Our target was a bacterial PpiC domain-containing protein, possibly just one domain of it: MHKFLLALLLGSSLTYASTLNGIAITVNDEPITQYDIEKTMSVNKISKNEAVSYLIDKILYDQLVKKNNISADIFETNEYIEKLANSNGMDVYAFKSIVKQEYPNYEVFENEAKNAVIRQKLISSLVRGQLAIANDDDMQLYYEKNINKYLTSKYFEVIQYSSTNKNALIDTIQNQAKAKSSEVTKTPLRLDSSKIHAQLQYILNGTKQNTFTPIFTADKQYVTLFLKQAEGKVALPFEMVKPRVFNDIMEQREQTFLKDHFEKQKVKADIKVLR

We started from this 73-residue minibinder: DDYAFLRAIVGQSPRMTLVIERLRSYKFQGTAAGFIRKLKKEFVELMREQFRRRGVSPDRRRRLSRLLREVFL

Here is the predicted structure of the unmutated complex.
Amino acid sequence: MHKFLLALLLGSSLTYASTLNGIAITVNDEPITQYDIEKTMSVNKISKNEAVSYLIDKILYDQLVKKNNISADIFETNEYIEKLANSNGMDVYAFKSIVKQEYPNYEVFENEAKNAVIRQKLISSLVRGQLAIANDDDMQLYYEKNINKYLTSKYFEVIQYSSTNKNALIDTIQNQAKAKSSEVTKTPLRLDSSKIHAQLQYILNGTKQNTFTPIFTADKQYVTLFLKQAEGKVALPFEMVKPRVFNDIMEQREQTFLKDHFEKQKVKADIKVLR
Amino acid sequence: DDYAFLRAIVGQSPRMTLVIERLRSYKFQGTAAGFIRKLKKEFVELMREQFRRRGVSPDRRRRLSRLLREVFL
């Protein structure tokens, strides 16, 4: 009787050893099985190396969430959803109606929103008191070193196409200005960005080289501009962009800190490959 | 304004908002490049569907798609 019970328990231990032989990797003693890897590859249509990297990173992330006691309840999740809706000029009912169009059900969206709250809380917990606040000297130095982020074009070389007939301009745009029309007047111009109306300046700054602006009206005519070239670069004054410079510095400092923190956590992690 | 148009589309889409939030999180977690590429592809396809629903012209779609990659991805 006892020998048969011991053999059954040894058979159970052999069964557990067979299950443990399915473990491919441990991350701080938490297992990743061969099944986990294969499922991740299949569901996400990624390589084995990508699946392993993802699963290691996911375990390390989940361990950080647990270590920092980060969670989100339904009230915090709903507050986040409401803030998303309101920040875009939308009431919560309108926002939830769109969720029903984009998700299989609301619970799937709600769980993803909960996970976003958890991510934001973890980031806030990790960076709290770790980032030096940029001062004016930091902002001035960053602005000077990163001037390319604060440039605008000084001149726009354009071809103005104008007509009383809007369809003639539409045809001009569609034919990339190859077709000639007696109804379309074409005028090459070099516009100084400081001397044109602010609305036109915004349009031209948003227009890619070798494309047309939207059709607008001026002087009882329909007008479009073909942007040949934006010439010259001039810096927006520091005082004009100072709040944006501050946000750029602080975002860079946050991203640098988080990258370094997660890299250090991965290096410190006890990762064992168990073939 | 193409930038304001893109921001409005993203902000009015719960799914696109959460996809961009995940992409930003993965940038500093060192998640596998293949997984990041898959999320970027999903975001682009969601945006293209929005362009189709709004009747955005082919030329504007090309311009908006390039701006999308520069600003959001």

Let's look at the site. The binder's second helix ran from a hydrophobic patch around the target's Phe95 and Phe109 to another around Ile123 and Phe262, while its third helix met the target's Asn44, Glu50 and Tyr54. Every structure and outcome here was computed, and nothing was measured at the bench. Each round made one substitution in the best design so far, the incumbent.

## Round 1: Q29P

Binder Gln29, in helix 2, rested against the target's Tyr61. With proline there, the design ranked far worse and could not be placed with confidence. Proline lacks a backbone amide hydrogen and may have disturbed the helix.

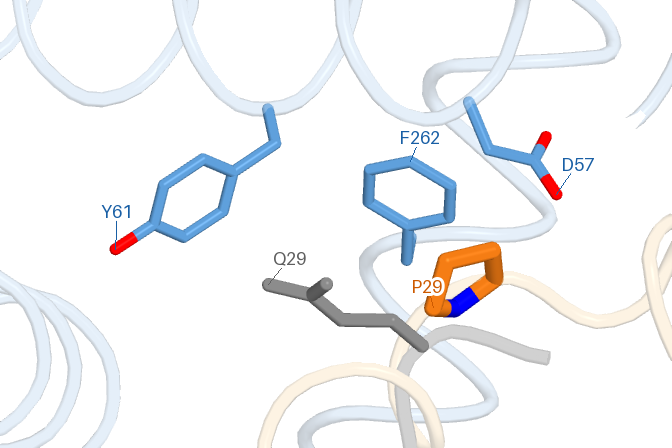
Q29P near Tyr61 and Phe262, with the old side chain gray, the new one orange and target residues blue. Here and below, any dashes link polar atoms that lie close in one sampled model; a bond that most other predictions lack is treated as absent in the text.

## Round 2: Q12W

Tryptophan replaced the binder's Gln12, which touched target Met90 from helix 1. Predicted binding became far worse, and no reliable arrangement emerged. Perhaps the large ring found no room.

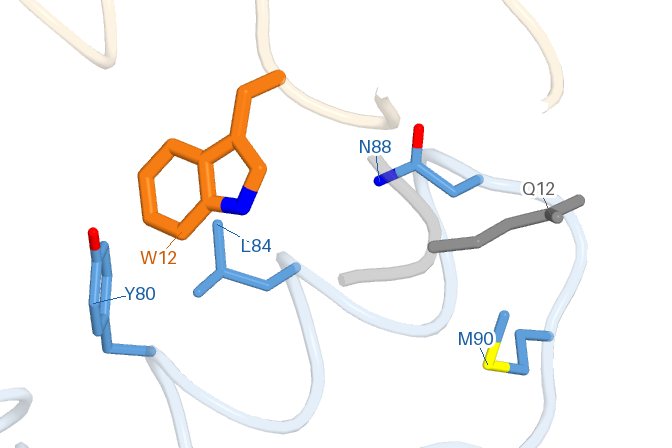
Q12W laid onto the earlier pose, near target Asn88 and Met90.

## Round 3: L18F

In helix 2, binder Leu18 nestled against the target's Tyr80, Phe109 and Glu112. Phenylalanine ranked far worse, leaving the binding mode uncertain. Both residues are hydrophobic, so size or shape was the likelier problem.

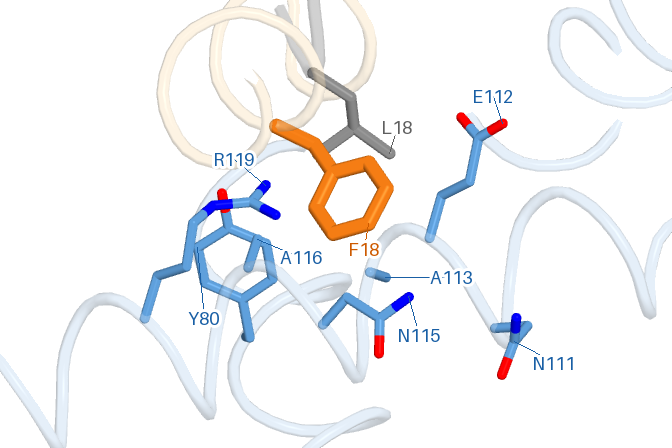
L18F laid onto the earlier pose, near target Tyr80 and Glu112.

## Round 4: E21S

One turn along, binder Glu21 lay against target Ala116. Changing it to serine made the modelled interaction far weaker, with no dependable geometry. Lost charge, shorter reach or serine's low helix preference could each have contributed.

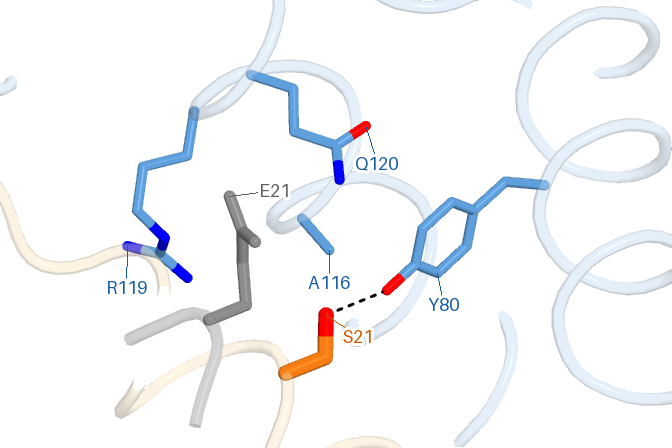
E21S with target Ala116 and Arg119.

## Round 5: G30R

Arginine went in for Gly30, a binder loop residue that only grazed the target's Ser53 and Asp57. The design ranked about the same, so the incumbent stayed.

Arg30 lay against target Lys259, bringing two positive charges together, and the binder shifted. Its Asp1 gained bonds to target Asn205 and Arg244, and its Asp2 to target Leu151, while its Gln12 left target Met90. Gains and costs may have cancelled.

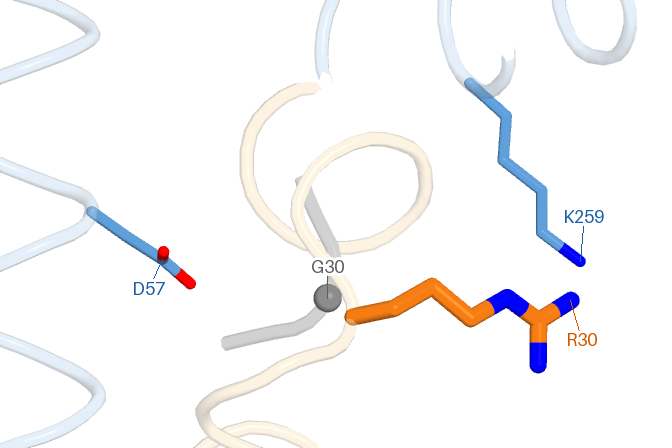
G30R with target Asp57 and Lys259.

## Round 6: R15D

Binder Arg15, in helix 2, leaned on the target's Glu102 and Tyr103, with a backbone hydrogen bond to Glu102. The aspartate variant was predicted to bind far worse, and its position was unclear. An acid beside Glu102 would plausibly be repelled.

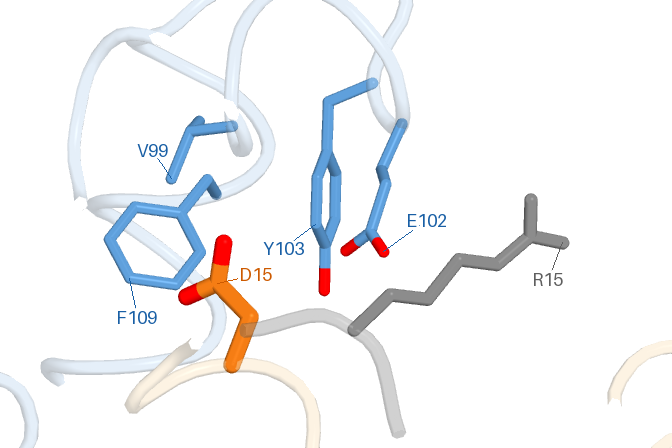
R15D laid onto the earlier pose, near target Glu102 and Tyr103.

## Round 7: R22L

What about leucine for binder Arg22, which merely brushed target Arg119 from helix 2? It ranked far worse and gave no trustworthy complex. That faint contact did not explain the drop.

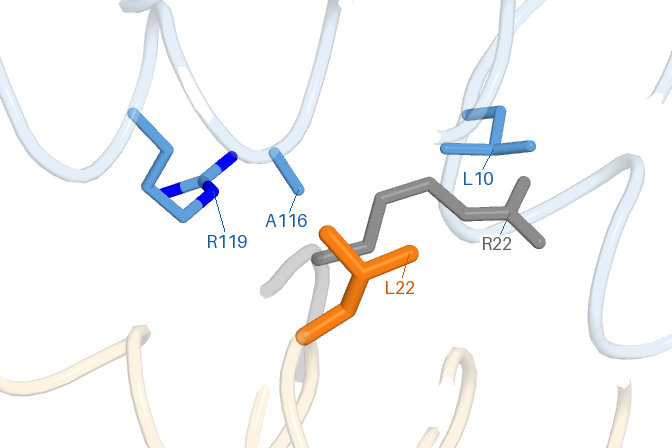
R22L with target Ala116 and Arg119.

## Round 8: Q29F

Back at binder Gln29, beside target Tyr61, the substitution was now phenylalanine. The modelled interaction got stronger, and this became the incumbent. The ring kept Tyr61 and reached the target's Leu122, Ile123, Leu126 and Phe262, while binder Phe28 picked up target Gln255. It probably filled a hydrophobic hollow that glutamine had left open.

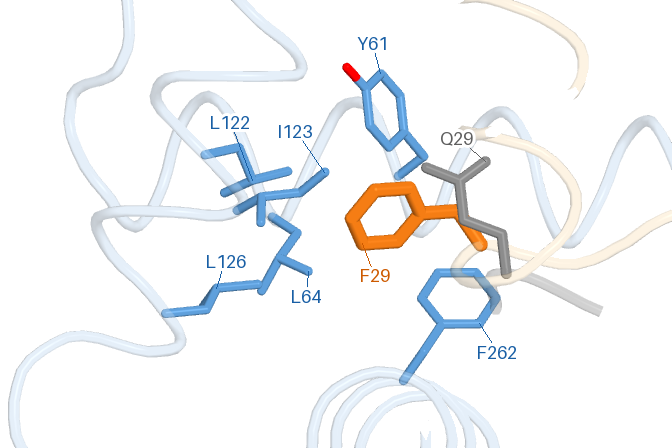
Q29F among target Tyr61, Leu122, Ile123, Leu126 and Phe262.

## Round 9: E21D

In this incumbent, binder Glu21 touched target Ala116 and Arg119 and formed a salt bridge with the latter. Shortening it to aspartate left predicted binding essentially unchanged, and glutamate stayed. The packing went but the bridge survived. Set beside the serine result, that suggested charge mattered more than length.

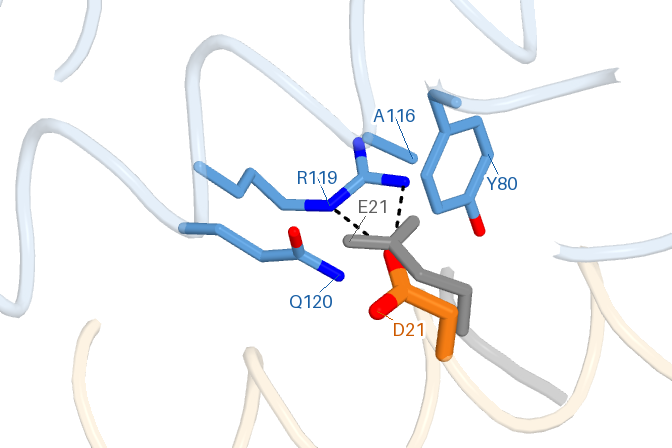
E21D with target Ala116 and Arg119.

## Round 10: R15V

Valine took the place of binder Arg15, which still touched target Tyr103 and hydrogen-bonded to Glu102. The design ranked far worse, with no convincing placement. Since valine is neutral, repulsion could not explain both substitutions here; losing arginine's reach and positive charge could.

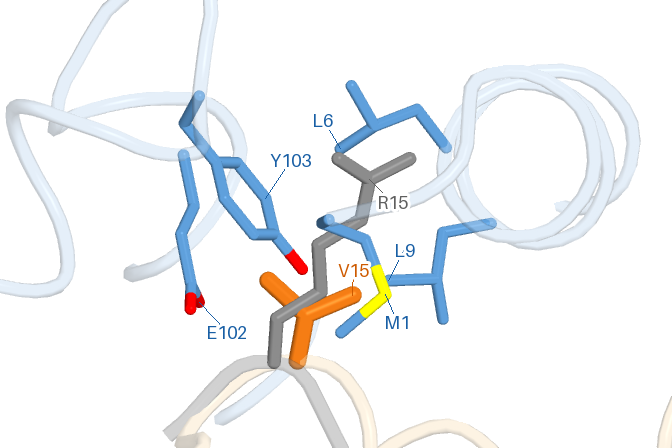
R15V with target Glu102 and Tyr103.

## Round 11: F29V

Binder Phe29, set among the target's Tyr61, Leu122, Ile123, Leu126 and Phe262, became valine. The modelled interaction weakened sharply, and the docking became uncertain. A small hydrophobic group apparently could not stand in for the ring.

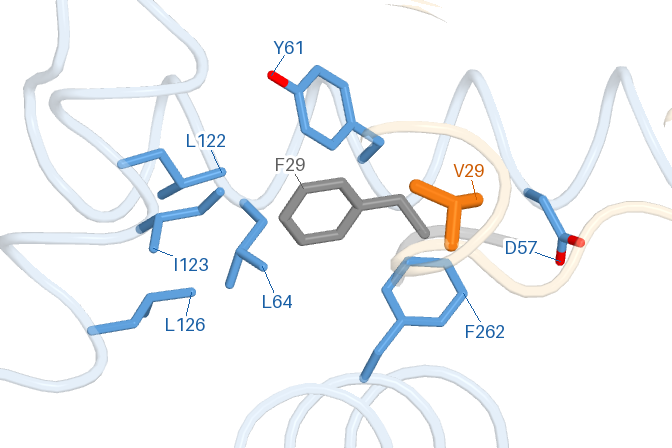
F29V among target Tyr61, Leu122, Ile123 and Phe262.

## Round 12: F35I

Over in helix 3, binder Phe35 contacted the target's Asn44 and Tyr54. With isoleucine, the design was predicted to bind better and took over as incumbent. Ile35 held both contacts and added target Ile46, so its branched shape may have fitted this surface more closely.

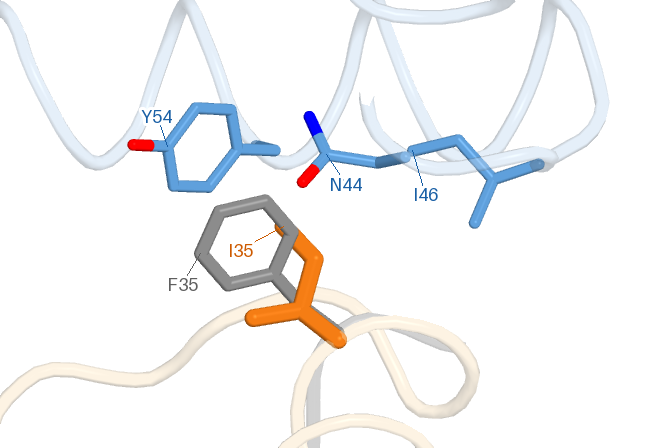
F35I with target Asn44, Ile46 and Tyr54.

## Round 13: F28Y

Binder Phe28, in helix 2, sat against the target's Ile123, Gln255 and Leu258. Tyrosine ranked better and was carried forward. It preserved that packing and hydrogen-bonded to target Glu254, presumably through its added hydroxyl, which would account for the gain.

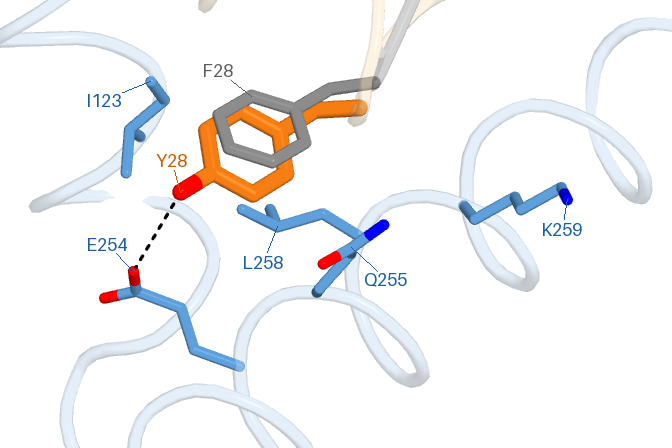
F28Y with target Ile123, Glu254, Gln255 and Leu258.

## Round 14: K27E

Next door, glutamate reversed the charge of binder Lys27, which touched target Gln255. Predicted binding got worse, so the incumbent held. Glu27 hydrogen-bonded to Gln255 and binder Phe29 regained a lapsed contact with target Leu126, but binder Lys38 lost its hydrogen bond to target Asn44. That loss, or the new negative charge, may have outweighed the gains.

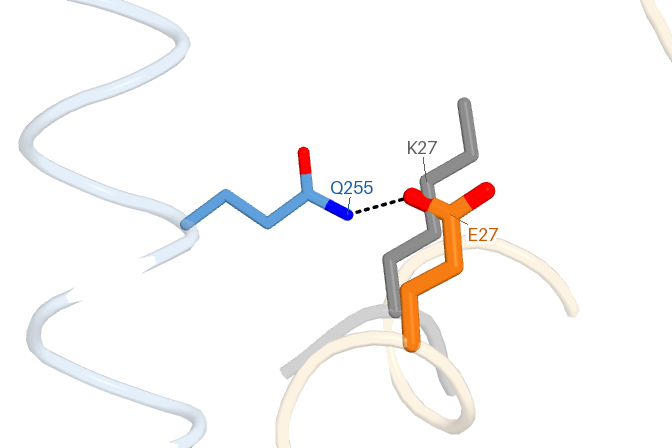
K27E with target Gln255.

## Round 15: P14A

At the start of helix 2, binder Pro14 was tucked against the target's Phe95, Ile98, Val99 and Phe109. Alanine ranked worse. It gained a backbone hydrogen bond to target Glu102 but lost Ile98 and Val99, suggesting that the hydrophobic packing was worth more.

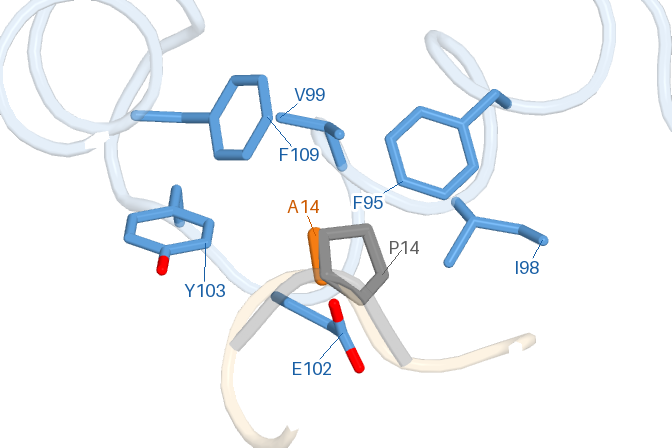
P14A among target Phe95, Ile98, Val99, Glu102 and Phe109.

## Round 16: S13W

Tryptophan replaced Ser13, a binder loop residue hydrogen-bonded to target Glu102. The modelled interaction got far weaker. The ring lay against target Ile98 and Glu102 without that bond. Farther away, binder Glu21 lost target Ala116 and its bridge to Arg119, and binder Lys38 lost its bond to target Asn44. The bulk may have unsettled the wider interface.

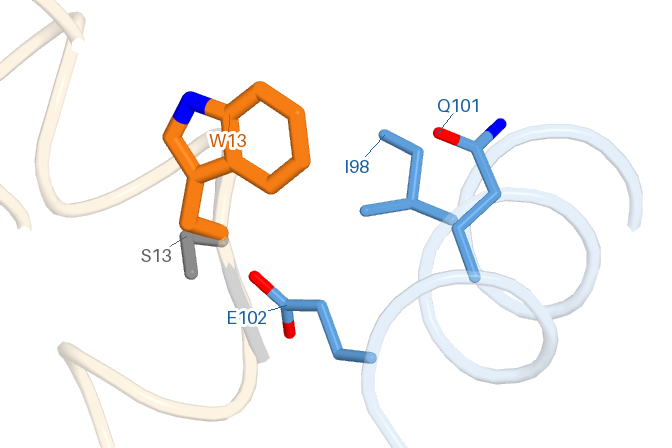
S13W with target Ile98 and Glu102.

## The resulting design

The best design carried Q29F, F35I and F28Y. It ranked far better than the start and had a confidently predicted interface.

Here is its sequence: DDYAFLRAIVGQSPRMTLVIERLRSYKYFGTAAGIIRKLKKEFVELMREQFRRRGVSPDRRRRLSRLLREVFL

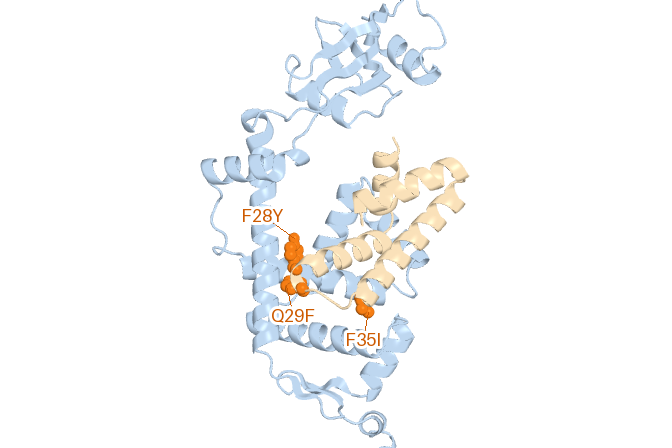
The whole complex, with the target pale blue, the binder pale orange and the Q29F, F35I and F28Y side chains as orange spheres.

So what did this target want? The predictions favored two aromatics at the end of the binder's second helix: Phe29 for the target's hydrophobic cluster around Tyr61 and Ile123, and Tyr28 to combine packing with a hydrogen bond to target Glu254. In helix 3, they preferred isoleucine to phenylalanine at position 35.

They also favored keeping the binder's small, polar Ser13 and long, positive Arg15 beside target Glu102, its Pro14 and Leu18 against the patch around target Phe109, and an acid at position 21 facing target Arg119.

As for what to avoid, the predictions went against large rings at binder positions 12, 13 and 18, acids at 15 and 27, alanine at 14, and proline or valine at 29. They also favored keeping the binder's Arg22 over leucine, however little it seemed to touch.